Student: A lysine sits on a strand of this target, just ahead of a glycine-proline loop. What is the protein, and what faces that site?

Tutor: It is a GNAT family N-acetyltransferase, faced by an antibody Fv. HC and LC mark the binder's heavy and light chains, each numbered sequentially rather than by an antibody scheme. Residues without a chain label are the target's. All structures here are computed, and each outcome comes from comparing predicted interfaces, not from measurement.

Student: These are the sequences.

Target: MEWIFKSFDELTNEELYAVLKLRFEVFVIEQECLEIDPDDKDQKCMHLILEDDGKIIGCARILPPNLSYDEPSIGRIVLDKTYRGKGLGREIVQKCIDFIHNIMKIQKIRISGQAYLLDFYKSFGFVVTKGPYFEDKIPHYQMLLS

Starting design: VH: QVQLQQSDAELVKPGASVKISCKASGYTDTDYTMHWVKQKPEQGLEWIGYINTEKGKAKYNEKFKGKATLTADKSSSTAYMQLNSLTSEDSAVYFCKMDDPRYWGQGTTLTVSS VL: DIVMTQSQKFMSTSLGNRVSVTCKASQNVEKVLAWFQQKPGQSPKTLIYSASSRVSGVPDRFTGSGSGTDFTLTINNVQSEDLAEYFCQQQATESRTFGGGTKLEIK

Co-folded model of the target and the binder:
Amino acid sequence: MEWIFKSFDELTNEELYAVLKLRFEVFVIEQECLEIDPDDKDQKCMHLILEDDGKIIGCARILPPNLSYDEPSIGRIVLDKTYRGKGLGREIVQKCIDFIHNIMKIQKIRISGQAYLLDFYKSFGFVVTKGPYFEDKIPHYQMLLS
Amino acid sequence: QVQLQQSDAELVKPGASVKISCKASGYTDTDYTMHWVKQKPEQGLEWIGYINTEKGKAKYNEKFKGKATLTADKSSSTAYMQLNSLTSEDSAVYFCKMDDPRYWGQGTTLTVSS
Amino acid sequence: DIVMTQSQKFMSTSLGNRVSVTCKASQNVEKVLAWFQQKPGQSPKTLIYSASSRVSGVPDRFTGSGSGTDFTLTINNVQSEDLAEYFCQQQATESRTFGGGTKLEIK
Repeated sequence: MEWIFKSFDELTNEELYAVLKLRFEVFVIEQECLEIDPDDKDQKCMHLILEDDGKIIGCARILPPNLSYDEPSIGRIVLDKTYRGKGLGREIVQKCIDFIHNIMKIQKIRISGQAYLLDFYKSFGFVVTKGPYFEDKIPHYQMLLS
Repeated sequence: QVQLQQSDAELVKPGASVKISCKASGYTDTDYTMHWVKQKPEQGLEWIGYINTEKGKAKYNEKFKGKATLTADKSSSTAYMQLNSLTSEDSAVYFCKMDDPRYWGQGTTLTVSS
Repeated sequence: DIVMTQSQKFMSTSLGNRVSVTCKASQNVEKVLAWFQQKPGQSPKTLIYSASSRVSGVPDRFTGSGSGTDFTLTINNVQSEDLAEYFCQQQATESRTFGGGTKLEIK
């Protein structure tokens, strides 16, 4: 498996298409989230891509400070259905945290997490700061890692 | 120290309106949601609605649409709830509560009496 | 609206005992449930959010459990200051319905 960090401008057309397709399959088709998934923030993000034999099977985005929050953020975390239950979701989040801490040199990270994943995010040290609130009728908590 | 300070108790006549305030002191973030909760003796708690204080957008429990109007003044960090067309059924203690789970206001007692 | 039922309106216990307050939802609320404590003459205080997560400063003798429709607040080693009414609230929908409350007395 290959772990790849690319800015938006470094993504090839094929990589961008595959990332958006995977996000569409998970958020829109599987989770029935009816909001437009591309939100014009992707252009300013660092993208984490997980490949297996050239196939993109997971992704996330790292938002810089002052885009969604004063702090950097992590969002659009998806994993191909057939690759779940193997600890890869935890690894995706950890690699994003490590990038923010070690490459961007920023300690604090703020996220909006779906409520059913609260214990998962707490295991990294995230603490609820607000919520719950609703995004596309799905309850979320805002959380901070300090 | 963060504190939610509500306005004093009110005694009003049926048919009147009242406006209850909730000031958030010591909280530096202006982008939060303030919830309002009604408590009648022996009837428990009812959620009225919330307002996002930064955006000024409110949402209401269907039961309280037309009864309650939620507003906020971002510059003073104060949320308001106006209750209209008061009846004896509106006599209760009203609490504000921040979406940060740590913070509740002290309550405002409303008595509607002829 | 989702109805939240706390079947026990009153409970009595002694200092040091373990008690469990139950809450049942009429529909699946996953884990999006909070527990509140209200002492006589005071405003409510949030104890637990997301079924099992304690608010900072809440003693670890308060634990929340459950998911879906059945939830429990457990108080271990009951103290005199635990004399209060306990409410659940589902926060999974915008109606945010409360349970009817359970009054805990210390004999």

How do they meet?

Tutor: That lysine, K130, forms a salt bridge with HC D29 and is also contacted by HC D31 and HC D99, whose backbone hydrogen-bonds to that of G131. The LC covers P132, F134, P139, Y141 and V128, and reaches the helical residues L118, D119 and K122.

Student: In the first trial, I claim HC Y32F binds better than the starting design. Do you agree?

Tutor: I disagree; the prediction is about equal. Either ring only grazes K130 from CDR-H1, so the hydroxyl seems dispensable. LC V32 loses its packing on P139 at no evident cost. The start remains the best design so far.

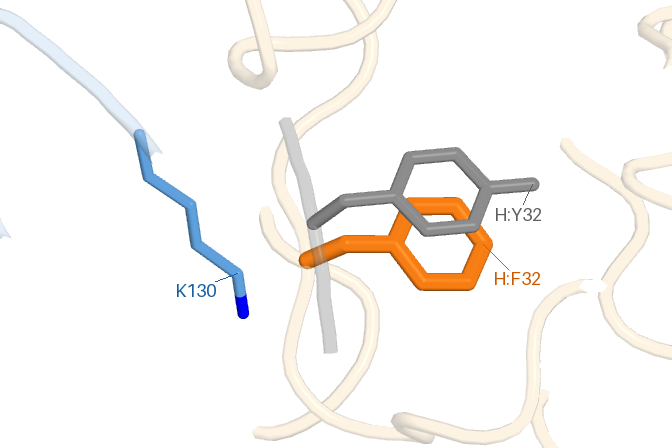
HC Y32F beside K130, with the old side chain gray, the new one orange and target residues blue. In every panel, a dashed line is a polar contact in that particular model; the text follows the consensus of the predictions, so the two can differ.

Student: I need something at least as good as that. Does LC Q91I clear the bar?

Tutor: No, it is predicted to fall far short. The CDR-L3 glutamine packs on P132, while isoleucine yields no reliable pose. A side chain branched near the backbone may fit poorly here, though there are no new contacts to confirm it.

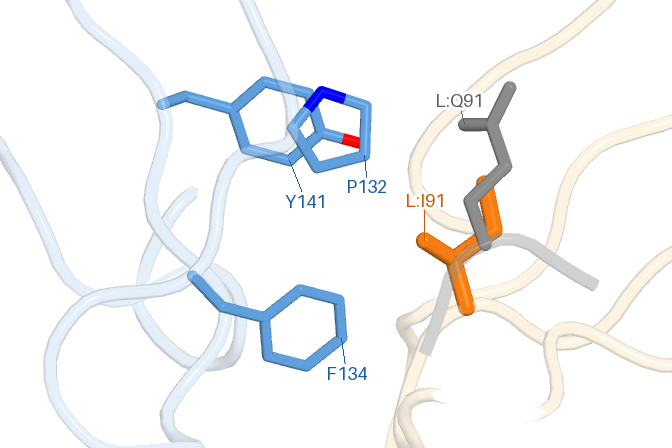
LC Q91I with P132, F134 and Y141.

Student: Would you estimate that HC Y27I/LC S53P improves, impairs or maintains binding?

Tutor: It likely impairs it severely. Proline in CDR-L2 cannot make the serine's hydrogen bond to K122, and HC 27 loses its faint contact with T129 and K130. HC D99 lets go of K130 and G131, and LC Y49 of L118. New packing by LC E30 on Y116 and LC K31 on D119 apparently cannot compensate. Either substitution could be responsible.

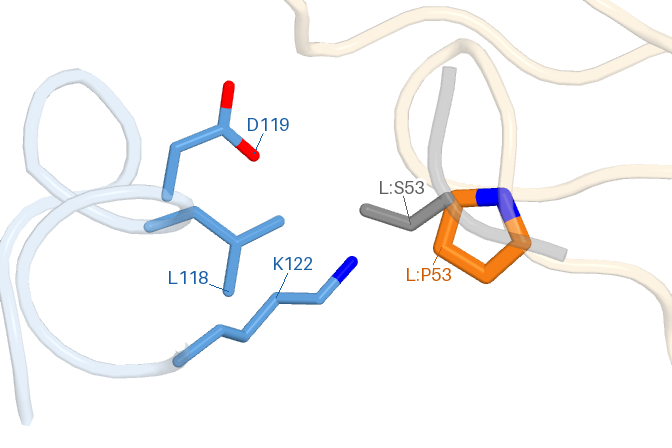
LC S53P with L118, D119 and K122.

Student: Is binding enhanced by HC E54G?

Tutor: No, predicted binding is diminished. Neither residue keeps a steady hold on the target, so contacts don't explain it. Glycine might loosen CDR-H2.

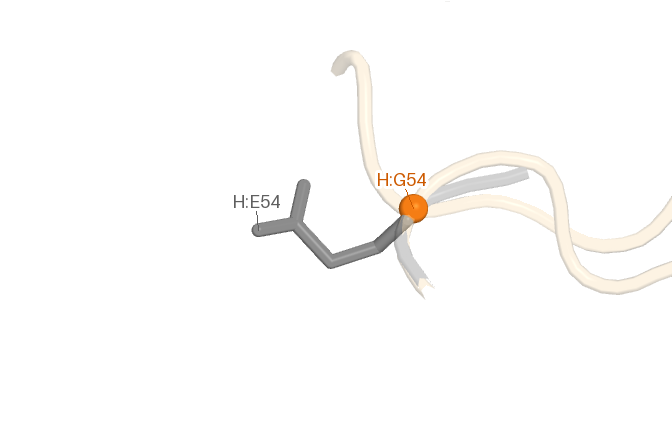
HC E54G, with no target residue near enough to draw.

Student: Would the binder do better or worse after LC T93D?

Tutor: Much worse, in the prediction. The threonine only brushes F134, yet aspartate leaves the pose uncertain. Perhaps a charge beside that ring is unwelcome, or CDR-L3 changes shape.

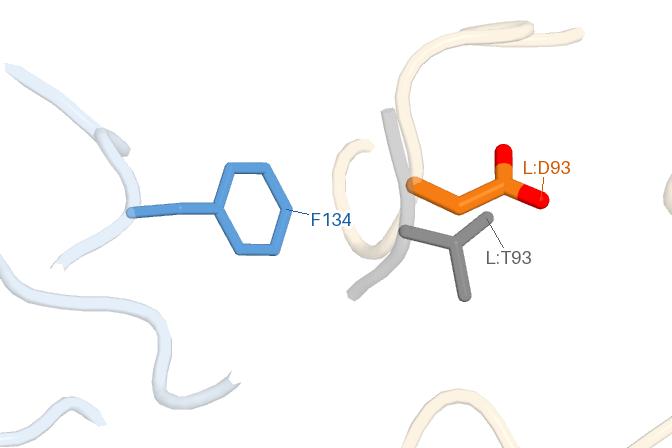
LC T93D beside F134.

Student: Is LC V32W/Y49F harmful or helpful?

Tutor: Very harmful, by the prediction, with no dependable pose. The CDR-L1 valine packs on P132 and P139, and the framework tyrosine on L118 and V128. Tryptophan may be too large, or the missing hydroxyl may matter; the pair doesn't separate these.

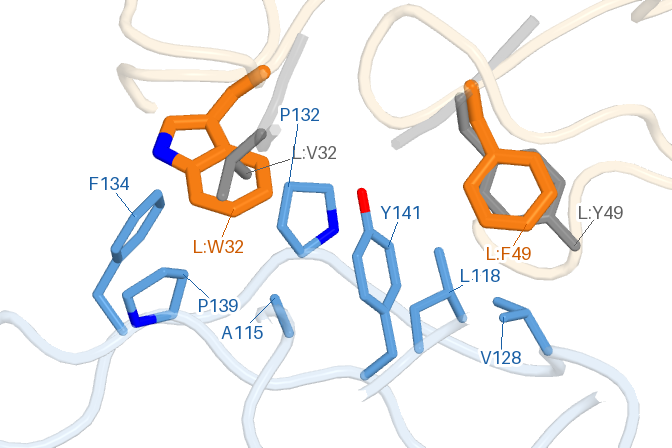
LC V32W/Y49F with L118, V128, P132, P139 and Y141.

Student: I claim LC E94I beats the best design so far. Agreed?

Tutor: No, it is modelled as about equal. Glutamate and isoleucine both pack on F134, which suggests that the ring needs carbon to lean on from this CDR-L3 position and is indifferent to the charge. We keep the glutamate.

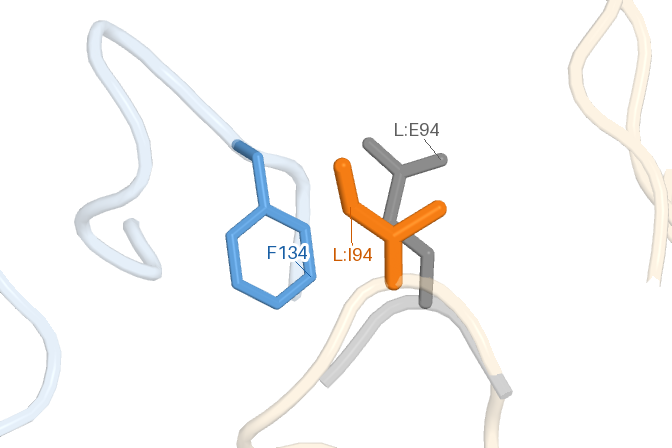
LC E94I beside F134.

Student: Does HC D29I/LC S50V at least match the best design so far?

Tutor: No, it is expected to fall short. Isoleucine forfeits the CDR-H1 salt bridge with K130. In CDR-L2, valine keeps the serine's packing on L118 and Y141 and adds V128, and LC E30 reaches Y116. HC D100 takes over from HC D99 at K130 and G131, while LC V32 leaves P139. The lost charge pair is a plausible cause, but it isn't isolated.

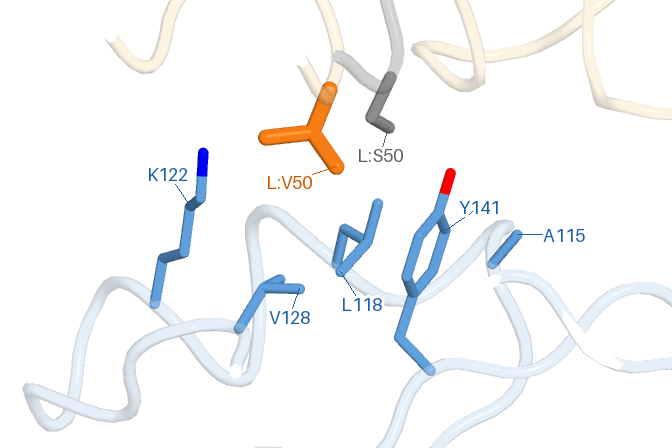
LC S50V with L118, V128 and Y141.

Student: What is your estimate for HC Y32W/D100Y?

Tutor: It likely impairs binding. Tryptophan loses the old tyrosine's slight touch on K130. The new CDR-H3 tyrosine packs on T129 and K130, which the aspartate only skimmed, and HC D31 gains a salt bridge with K130. But HC D99 loses K130 and G131, and LC V32 loses P139. The added bulk may displace contacts worth more than those it brings.

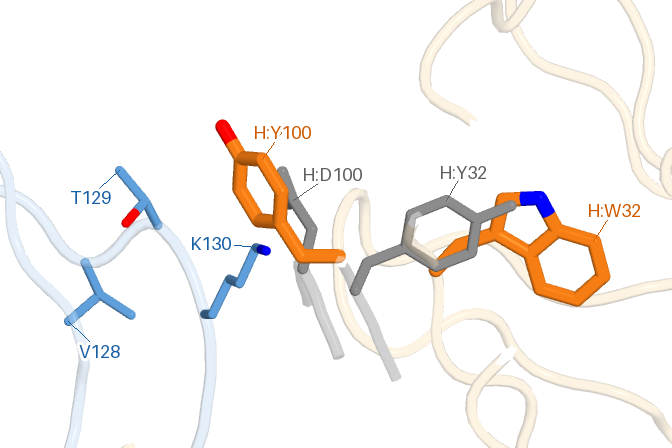
HC Y32W/D100Y with V128, T129 and K130.

Student: Does HC D29F alone enhance binding?

Tutor: No, it diminishes it in the model. The salt bridge with K130 goes, and the ring finds no stable partner. HC D99 also loses K130 and G131, and LC S50 loses L118. Together with the isoleucine variant, this suggests that the lysine wants an acid here.

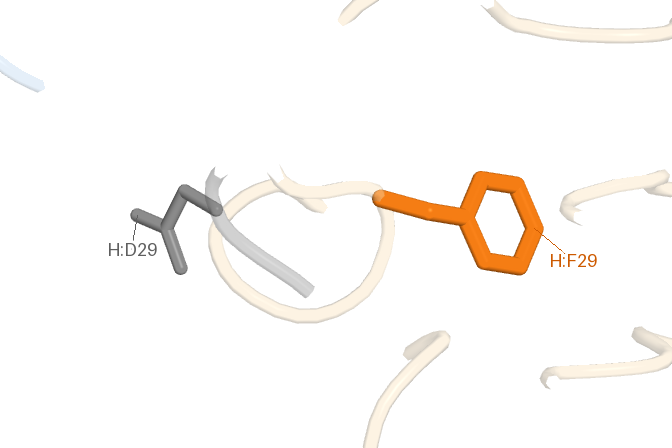
HC D29F, with the old binder laid onto the new pose and no target residue close enough to show.

Student: Is binding better or worse after LC A92I?

Tutor: Neither; it is predicted to be similar. Both side chains sit at the fringe of F134 and P139, so this CDR-L3 position seems to have room to spare without rewarding bulk. The starting design still stands.

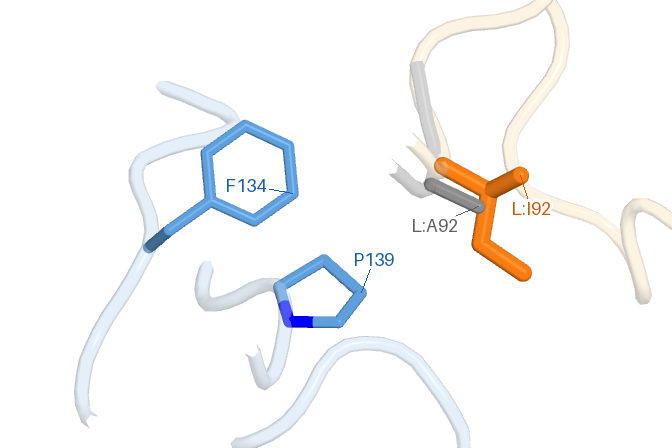
LC A92I with F134 and P139.

Student: Does LC S50L help or harm?

Tutor: It harms predicted binding greatly. Serine fits against L118 and Y141, whereas leucine gives no trustworthy pose. Valine still docked here, so I infer a tight space that leucine overfills.

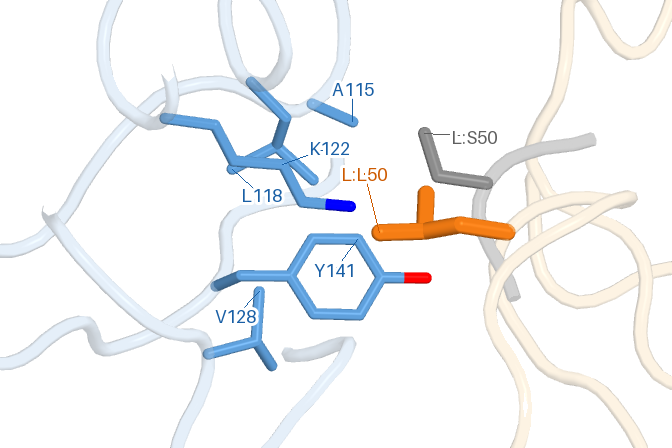
LC S50L with L118, V128 and Y141.

Student: My claim is that HC T33Q binds better than the best design so far. Agree or disagree?

Tutor: Agree, it is predicted to bind better. The CDR-H1 threonine has no lasting contact, while the longer glutamine just reaches P132 and Y133. That reach may be the benefit, although such light contact is a thin explanation, and LC S50 loses L118. This becomes the best design so far.

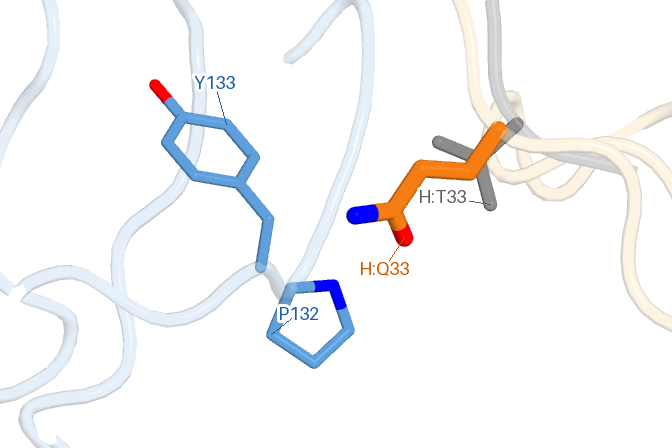
HC T33Q with P132 and Y133.

Student: Added to that design, does LC S53D/R96M clear the bar?

Tutor: Yes, and surpasses it in the prediction. Aspartate turns the hydrogen bond with K122 into a salt bridge and packs on V128. In CDR-L3, methionine gives up the arginine's hydrogen bond to the P132 backbone and packs on F134, a natural partner for a flexible, nonpolar chain. HC Q33 now packs on Y133 and hydrogen-bonds to the F134 backbone, and HC Y50 packs on F134. HC D99 loses packing on K130, and LC Y49 on L118. Neither substitution can take the credit alone, and both are carried forward.

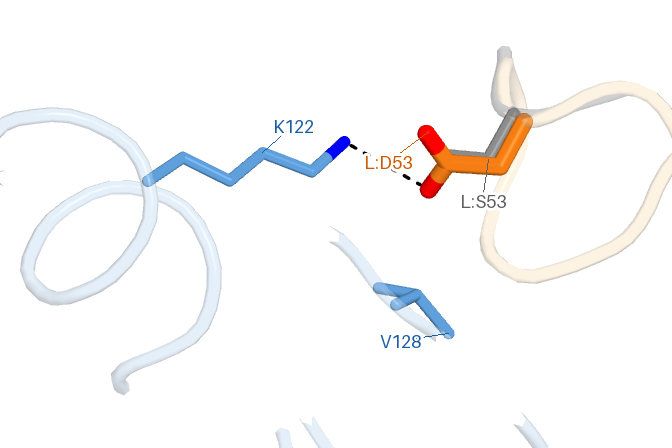
LC S53D with K122 and V128, the old binder laid onto the new pose.

Student: From there, does LC D53N/Q91R improve, impair or maintain binding?

Tutor: It likely impairs it badly. Asparagine hydrogen-bonds to K122 and packs on it, but loses the salt bridge and the V128 contact. Arginine still packs on P132. HC Q33 loses its bond to F134, HC Y50 its packing there, and HC D99 a salt bridge with K130. Removing an acid and adding a base may both sit poorly near these lysines, but their shares are unknown.

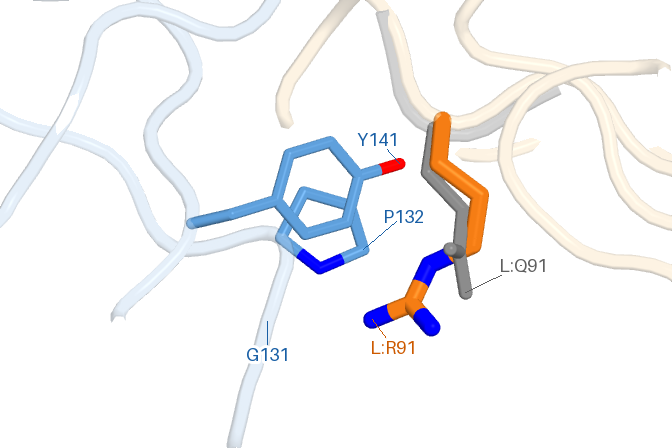
LC Q91R with G131, P132 and Y141.

Student: Is binding enhanced over the best design so far by HC D31W/Y50R?

Tutor: No, computed binding is sharply diminished. Where aspartate only grazed K130, tryptophan makes a backbone hydrogen bond to it and packs on Y133. However, arginine in CDR-H2 scarcely reaches F134, on which the tyrosine packed. The hydrogen bonds from HC Q33 to the F134 backbone and from LC Y49 to the T129 backbone go, as does the HC D99 salt bridge with K130. Uncovering F134 may contribute, though either substitution could be at fault.

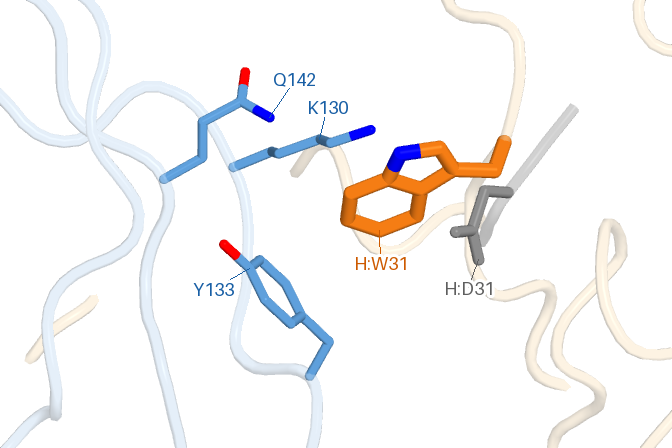
HC D31W with K130, Y133 and Q142.

Student: Which design is best overall?

Tutor: The one carrying HC T33Q and LC S53D/R96M. It has a confidently modelled interface and is predicted to bind far better than the start.

Final design: VH: QVQLQQSDAELVKPGASVKISCKASGYTDTDYQMHWVKQKPEQGLEWIGYINTEKGKAKYNEKFKGKATLTADKSSSTAYMQLNSLTSEDSAVYFCKMDDPRYWGQGTTLTVSS VL: DIVMTQSQKFMSTSLGNRVSVTCKASQNVEKVLAWFQQKPGQSPKTLIYSASDRVSGVPDRFTGSGSGTDFTLTINNVQSEDLAEYFCQQQATESMTFGGGTKLEIK

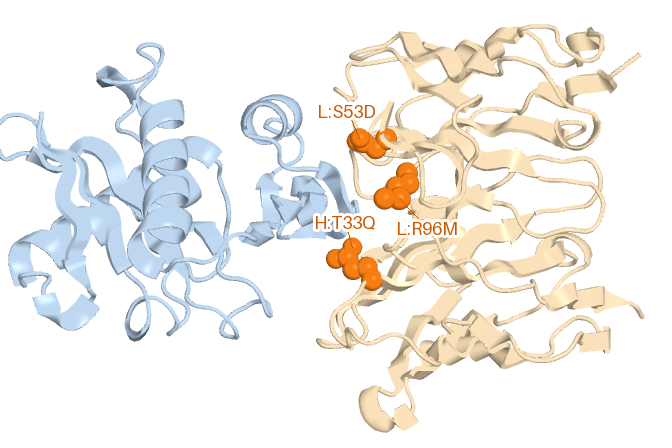
The final complex, target pale blue and binder pale orange, with side chains that differ from the start as orange spheres.

Student: So what does this target want from a binder?

Tutor: The predictions favor complementary charges: acids at HC 29 and HC 99 for K130, an acid at LC 53 for K122, and LC K31 for D119. They favor surrounding F134 with an aromatic at HC 50, methionine at LC 96 and either glutamate or isoleucine at LC 94, while glutamine at HC 33 reaches its backbone and Y133. LC Y49 lies along V128 to K130, hydrogen-bonding to the backbone. Near P132 and Y141, the preferred design keeps LC V32, LC S50 and LC Q91, and variants that replace them all fare worse, though some carry another substitution.

The predictions argue against hydrophobic residues at HC 29, leucine at LC 50, isoleucine at LC 91, aspartate at LC 93 and glycine at HC 54. They also suggest caution with added bulk that displaces HC D99 from the G131 backbone.